User: The site on this target, a DUF306 domain-containing protein from Paracoccus, features a strand alanine whose small side chain lies under the hydrophobic face of a 66-residue minibinder.

The target sequence is MRKLILALTLGLAACGAESDETAQIAGEYTLIAVEGVEVSGQPTLRIAEDGAVSGQGPCNLFTGQNRAALPALDLGALATTRRACLQEGGEHAFFQALGAVREARREGDELVMTGPDVTIRWRAATQ

The starting binder is GDISFELRGNFTEEDLKTLEKVLKRVMRELERDLSGSREERRELRRYLRELYREFRKAVREYRRNQ

Here is the predicted structure of the unmutated complex.
Amino acid sequence: MRKLILALTLGLAACGAESDETAQIAGEYTLIAVEGVEVSGQPTLRIAEDGAVSGQGPCNLFTGQNRAALPALDLGALATTRRACLQEGGEHAFFQALGAVREARREGDELVMTGPDVTIRWRAATQ
Amino acid sequence: GDISFELRGNFTEEDLKTLEKVLKRVMRELERDLSGSREERRELRRYLRELYREFRKAVREYRRNQ
């Protein structure tokens, strides 16, 4: 009667899927677009597996911690530098958009962040 | 240069401690990953020390205003 052993092994595989999703989202990115916002420069973003974030905005550097579990996002508490900028370049709107996104989804070599009335697209820096 | 920090949003004390840990890690990674001359590395270290000093000033200011 060897049929009873196979049913117990399937329940343990589900625990690994959550860490795979974090690994797919963690990485380095360059901005493709903030929907409906003109953004100058080449903003960058790094997401660590533990949710630490950092990067370059249109002018200033930023750093913080995702206050939710990936793929959920809470980026509403950031430290930014405050250097003199020759052009603002959409920076205020860029940080507003980062504070408004609520979920990340990896789509191939892109990361898509969405929230109410906001979408940000990033390209993976390492292809 | 003339760099200061701004704390955007609402931070708990735990958030401030986490933010400091994240900043220190980013600074260490920048130093480790910079492929440059000895002079460029020295300039980076000087910049990063200034950045960290300004960060701590911003945190003190944030706490005072709470």

How do they fit together?

Reply: That alanine is the target's Ala79, covered by binder Phe5, Leu7 and Leu19. The binder's strand pairs with the backbone of target Leu78 and Thr80, while its first helix lies across the neighboring strands and forms salt bridges with target Arg46, Asp50 and Arg67. All structures and binding effects here, however plausible, are computed rather than measured.

User: Does Leu23Phe make the binder bind the target better?

Reply: Yes, predicted binding goes up. In the first helix, Leu23 only grazes target Thr63, whereas the larger phenylalanine rests against it, probably filling spare room. Binder Phe55 also gains contact with target Ala79, while Leu7 loosens there. The change is carried forward.

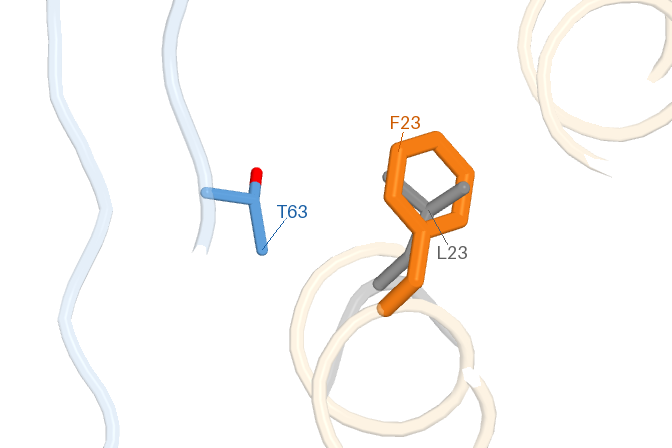
Leu23Phe beside target Thr63, with the old side chain in gray, the new one in orange and target residues in blue. Throughout, dashed lines are the polar contacts of just the one model drawn; a bond that most other predictions lack is treated as absent in the text.

User: Is the effect of Arg8Asn/Phe55Leu on affinity positive, negative or null?

Reply: Negative, as predicted against the best design so far. On the binder's strand, Asn8 keeps the hydrogen bonds to target Leu78 and Thr80 but loses arginine's packing against Thr80 and Phe95. In the second helix, Leu55 hardly reaches target Ala79, though binder Leu7 regains that contact. Either shorter side chain could be responsible, and both are dropped.

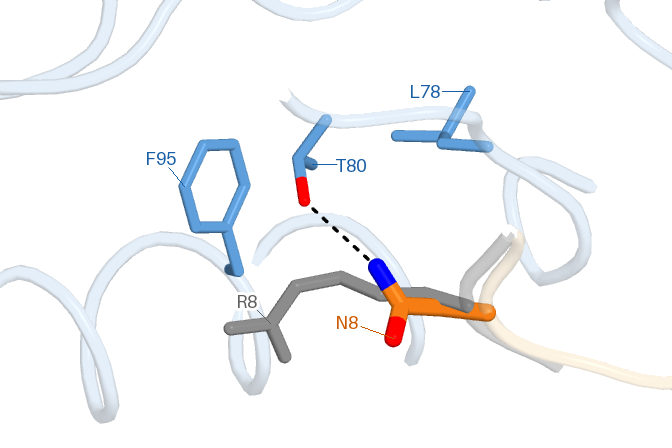
Arg8Asn with target Leu78, Thr80 and Phe95.

User: Does Val26Ser hurt binding?

Reply: Yes, it is predicted to hurt. Val26, in the first helix, lies against target Ser54, while serine finds no lasting contact. The smaller, polar side chain probably leaves that surface uncovered, so valine stays.

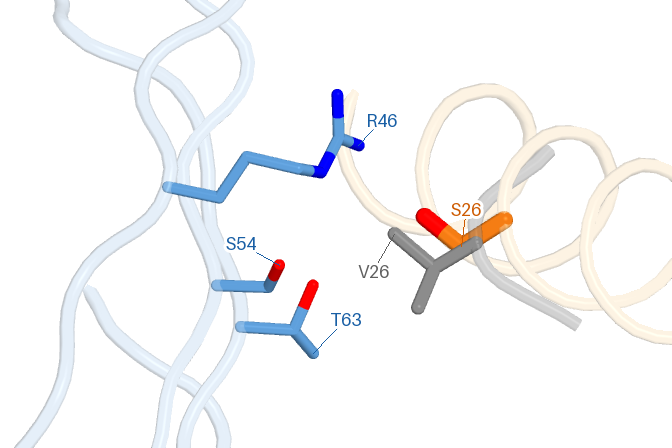
Val26Ser near target Arg46, Ser54 and Thr63.

User: Where does Leu7Thr/Asn10Tyr fall: stronger binder, weaker binder or no change?

Reply: Weaker binder, by prediction. Thr7 brushes target Leu78 and Ala79 much as leucine does, and Tyr10, in the following loop, keeps the backbone hydrogen bond to target Arg67. The contacts don't explain the loss or show which change causes it. Neither is kept.

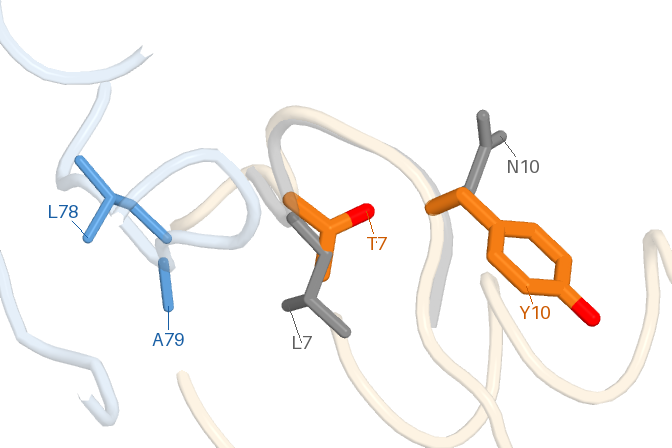
Leu7Thr/Asn10Tyr with target Leu78 and Ala79.

User: Does Arg8Leu improve binding?

Reply: No, predicted binding stays about the same. Leucine gives up a hydrogen bond to target Thr80 but preserves the backbone pairing with Leu78 and the packing on Thr80 and Phe95. This suggests that arginine's hydrocarbon stretch matters more than its charged tip. With no gain, Arg8 remains.

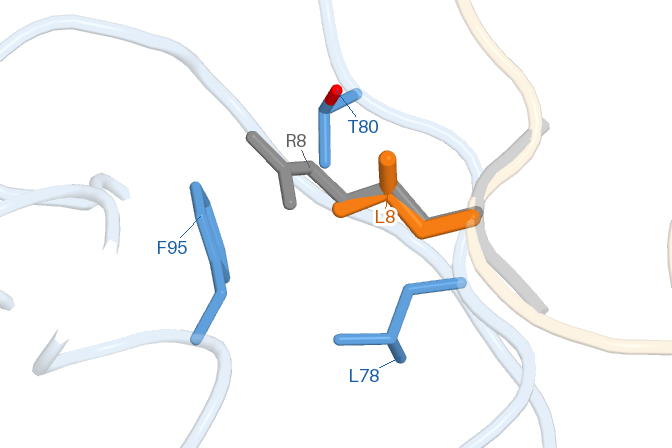
Arg8Leu against target Leu78, Thr80 and Phe95.

User: Is Arg25Ile positive, negative or null for affinity?

Reply: Negative in the prediction. Arg25 reaches from the first helix to form a salt bridge with Asp50 in a target loop, and isoleucine makes no stable contact in its place. A branched hydrophobic side chain may be poorly suited to this polar edge. The change is discarded.

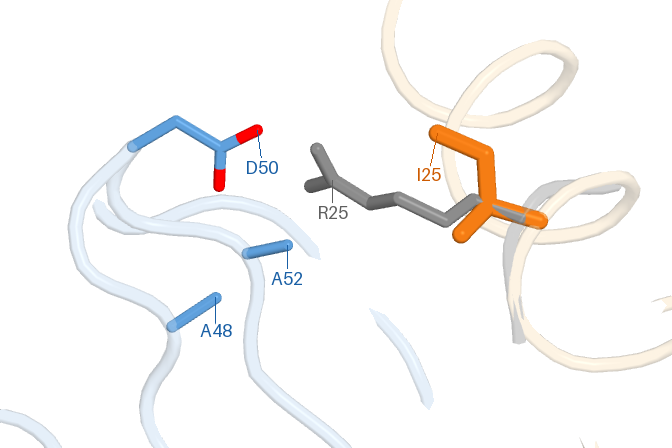
Arg25Ile near target Ala48, Asp50 and Ala52.

User: Does Arg8Lys weaken binding?

Reply: No, modelled binding is essentially unchanged. Like leucine, lysine loses the hydrogen bond to target Thr80 yet still lies along Thr80 and Phe95, with the backbone bond to Leu78 intact. Its long carbon chain seems an adequate substitute, but the best design so far keeps arginine.

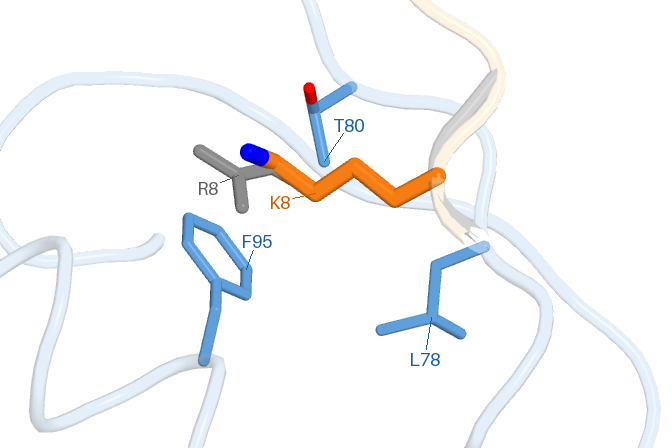
Arg8Lys alongside target Leu78, Thr80 and Phe95.

User: How would you sort Arg25Lys: stronger, weaker or no change?

Reply: No change is predicted. Lysine is also long and positively charged, and it maintains the salt bridge with target Asp50. Arg25 stays in place.

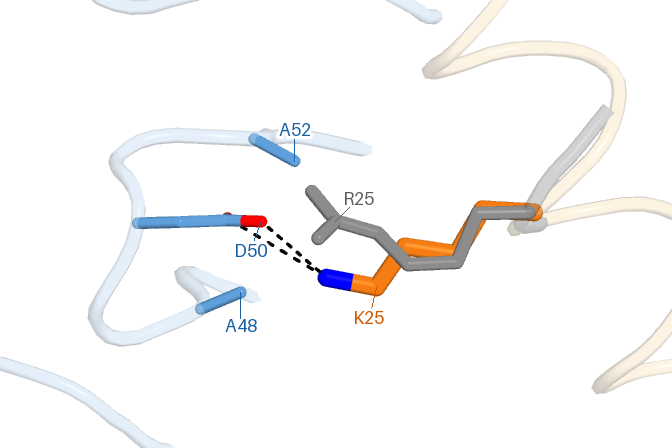
Arg25Lys with target Ala48, Asp50 and Ala52.

User: Does Arg25Asn give better binding?

Reply: No, computed binding stays about level, even though the salt bridge to target Asp50 disappears and binder Val26 loses contact with target Ser54. The lost bridge alone therefore seems unable to explain the isoleucine result. Arginine, lysine and asparagine are all polar, which may be what this position needs. Asparagine is not adopted.

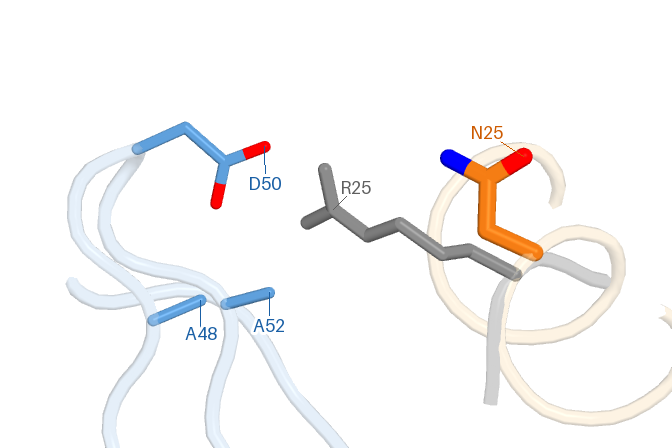
Arg25Asn near target Ala48, Asp50 and Ala52.

User: Is the effect of Arg8Ile/Val26Leu positive, negative or null?

Reply: The predicted effect is null. Ile8 loses the hydrogen bond to target Thr80 but retains the backbone pairing and the packing on Thr80 and Phe95. Leu26 covers target Ser54 as valine does. Both positions appear to accept another aliphatic side chain, although opposing effects could cancel. Neither change carries forward.

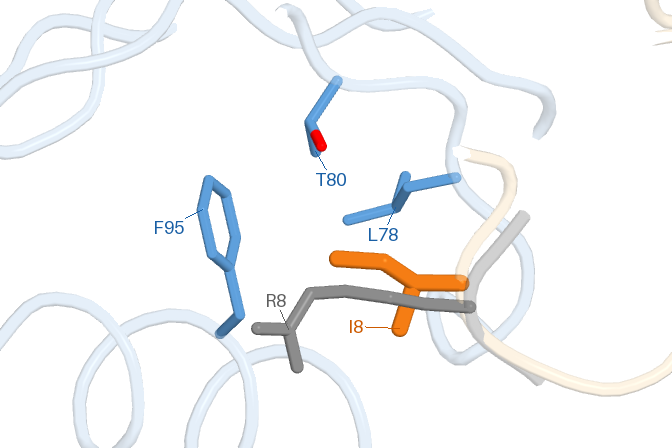
Arg8Ile against target Leu78, Thr80 and Phe95.

User: Is Leu19Tyr harmful to binding?

Reply: Yes, predicted binding is far worse. Leu19 points from the first helix onto target Ala79, and with tyrosine there the binder has no reliably predicted placement. There are no new contacts to interpret, but a bulky ring with a hydroxyl group may not fit this closely packed spot. Leucine is retained.

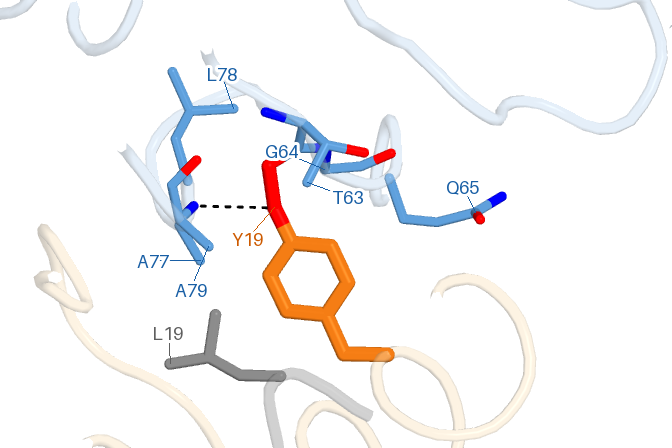
Leu19Tyr with target Thr63, Gly64, Gln65, Ala77, Leu78 and Ala79.

User: Which bin does Leu7His belong in: stronger, weaker or no change?

Reply: Weaker, and the predicted loss is large. Leu7 lightly touches target Leu78 and Ala79, but with histidine the binder shifts, leaving His7 skimming Gly76 and Ala77. Binder Ser4 switches its backbone bond from target Arg82 to Thr80, binder Asp2 takes over at Arg82, and binder Phe5 leaves Thr80 and Thr81. The strand pairing seems to slip, perhaps because a polar ring sits badly between the binder's core and the target. Leu7 stays.

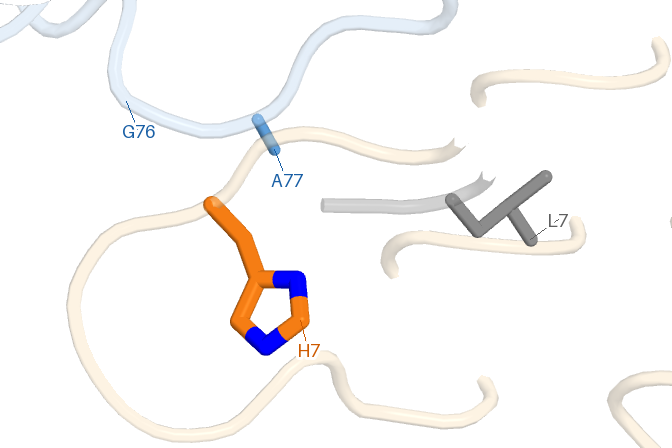
Leu7His near target Gly76 and Ala77, with the old binder laid onto the new pose.

User: Does Phe5Met strengthen binding?

Reply: Yes, predicted binding rises. Methionine lies against the same stretch of target strand as phenylalanine, Ala79, Thr80 and Thr81, and binder Leu7 settles back onto Ala79. A slimmer, flexible hydrophobic side chain may let its neighbors fit more closely. Met5 joins Phe23 in the best design so far.

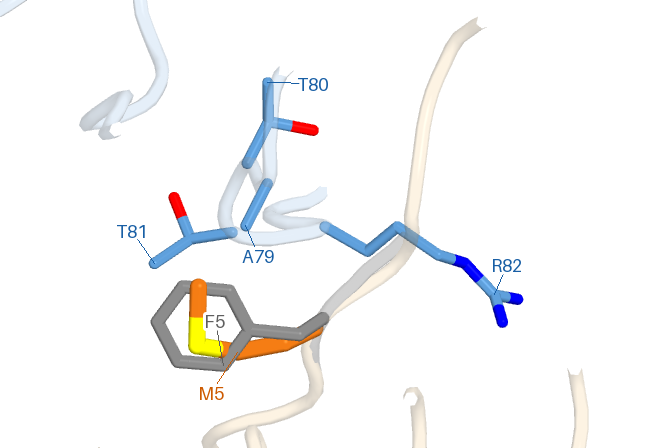
Phe5Met against target Ala79, Thr80, Thr81 and Arg82.

User: Is Leu30Tyr/Asp33Glu positive, negative or null?

Reply: Positive, according to the prediction. Toward the end of the first helix, Leu30 has no consistent contact with the target, while Tyr30 just reaches Ser54 and Gly55. Asp33 only brushes target Arg46, but the longer glutamate forms a salt bridge with it, despite coming near the like charge of target Glu28. Binder Val26 also gains contact with target Thr63. The added reach plausibly helps, though neither change can be credited alone. Both are kept.

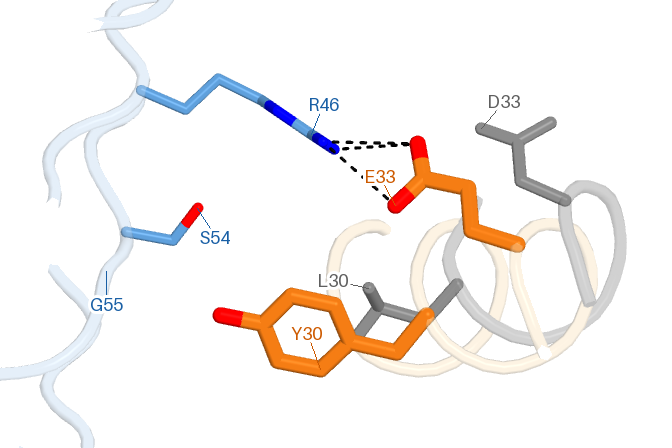
Leu30Tyr/Asp33Glu with target Arg46, Ser54 and Gly55.

User: Does Met5Gln/Arg8Leu hurt binding?

Reply: Yes, it is predicted to hurt greatly. Met5 covers target Ala79, Thr80 and Thr81, and Arg8 lies on Thr80 and Phe95, but the variant yields no trustworthy arrangement on the target. Since Arg8Leu alone is neutral in an earlier step, suspicion falls on glutamine, which would put a polar amide into a hydrophobic cluster. It is not tested alone, so that remains an inference. Both changes are dropped.

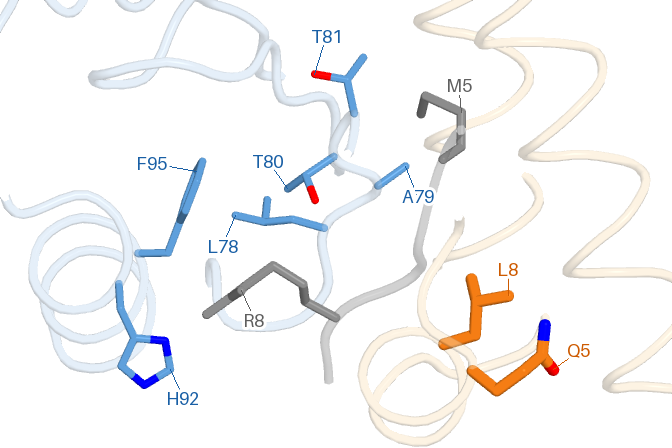
Met5Gln/Arg8Leu with target Leu78, Ala79, Thr80, Thr81, His92 and Phe95, the variant laid onto the earlier design's pose.

User: Would you class Ser4Asp/Phe55Met as stronger, weaker or no change?

Reply: No change in predicted binding. Just before the binder's strand, Asp4 keeps serine's backbone bond to target Arg82 and adds packing and a salt bridge there. Met55 loses phenylalanine's contact with target Ala79. A gain may offset a loss, or both may matter little. Neither change is taken up.

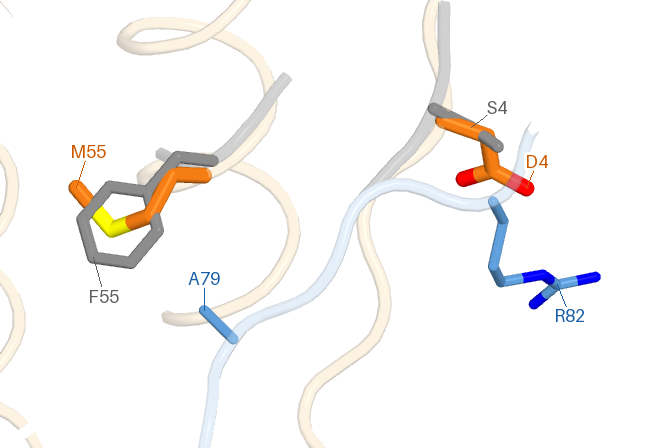
Ser4Asp/Phe55Met with target Ala79 and Arg82.

User: Which design comes out best overall?

Reply: The one carrying Phe5Met/Leu23Phe/Leu30Tyr/Asp33Glu. It is predicted to bind far better than the start, with a confidently modelled interface.

Its sequence is GDISMELRGNFTEEDLKTLEKVFKRVMREYERELSGSREERRELRRYLRELYREFRKAVREYRRNQ

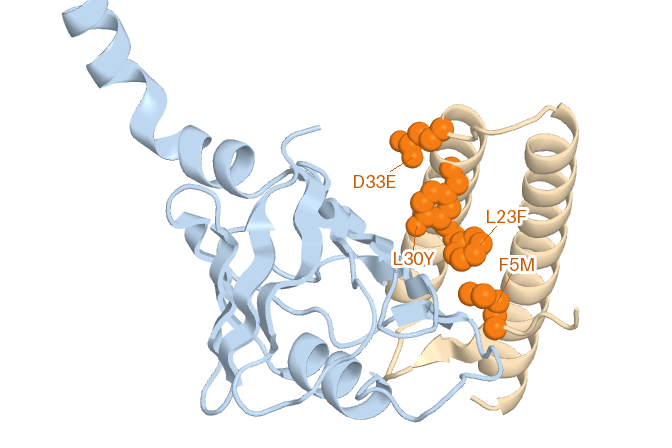
The whole final complex, with the target in pale blue, the binder in pale orange and the side chains that differ from the start as orange spheres.

User: What does this target want from a binder?

Reply: The predictions favor a strand that pairs with the backbone of target Leu78, Thr80 and Arg82, backed by a snug hydrophobic cluster over Ala79. In the binder, that means methionine at 5 and leucines at 7 and 19, with Phe55 alongside. Position 8 appears to need enough hydrocarbon to cover target Thr80 and Phe95, which arginine, lysine, leucine and isoleucine all supply.

Along the binder's first helix, they favor phenylalanine at 23 against target Thr63, an aliphatic residue at 26 over Ser54, and a polar residue at 25 near Asp50. Tyr30 and Glu33 are favored as a pair, extending the interface toward target Gly55 and Arg46. Binder Asp15 and Glu29 form salt bridges with target Arg67 and Arg46, though their contribution is untested.

The largest predicted losses come with polar or ill-fitting side chains around target Ala79, so avoid binder Tyr19, His7 and probably Gln5. Serine at 26 and isoleucine at 25 are also disfavored.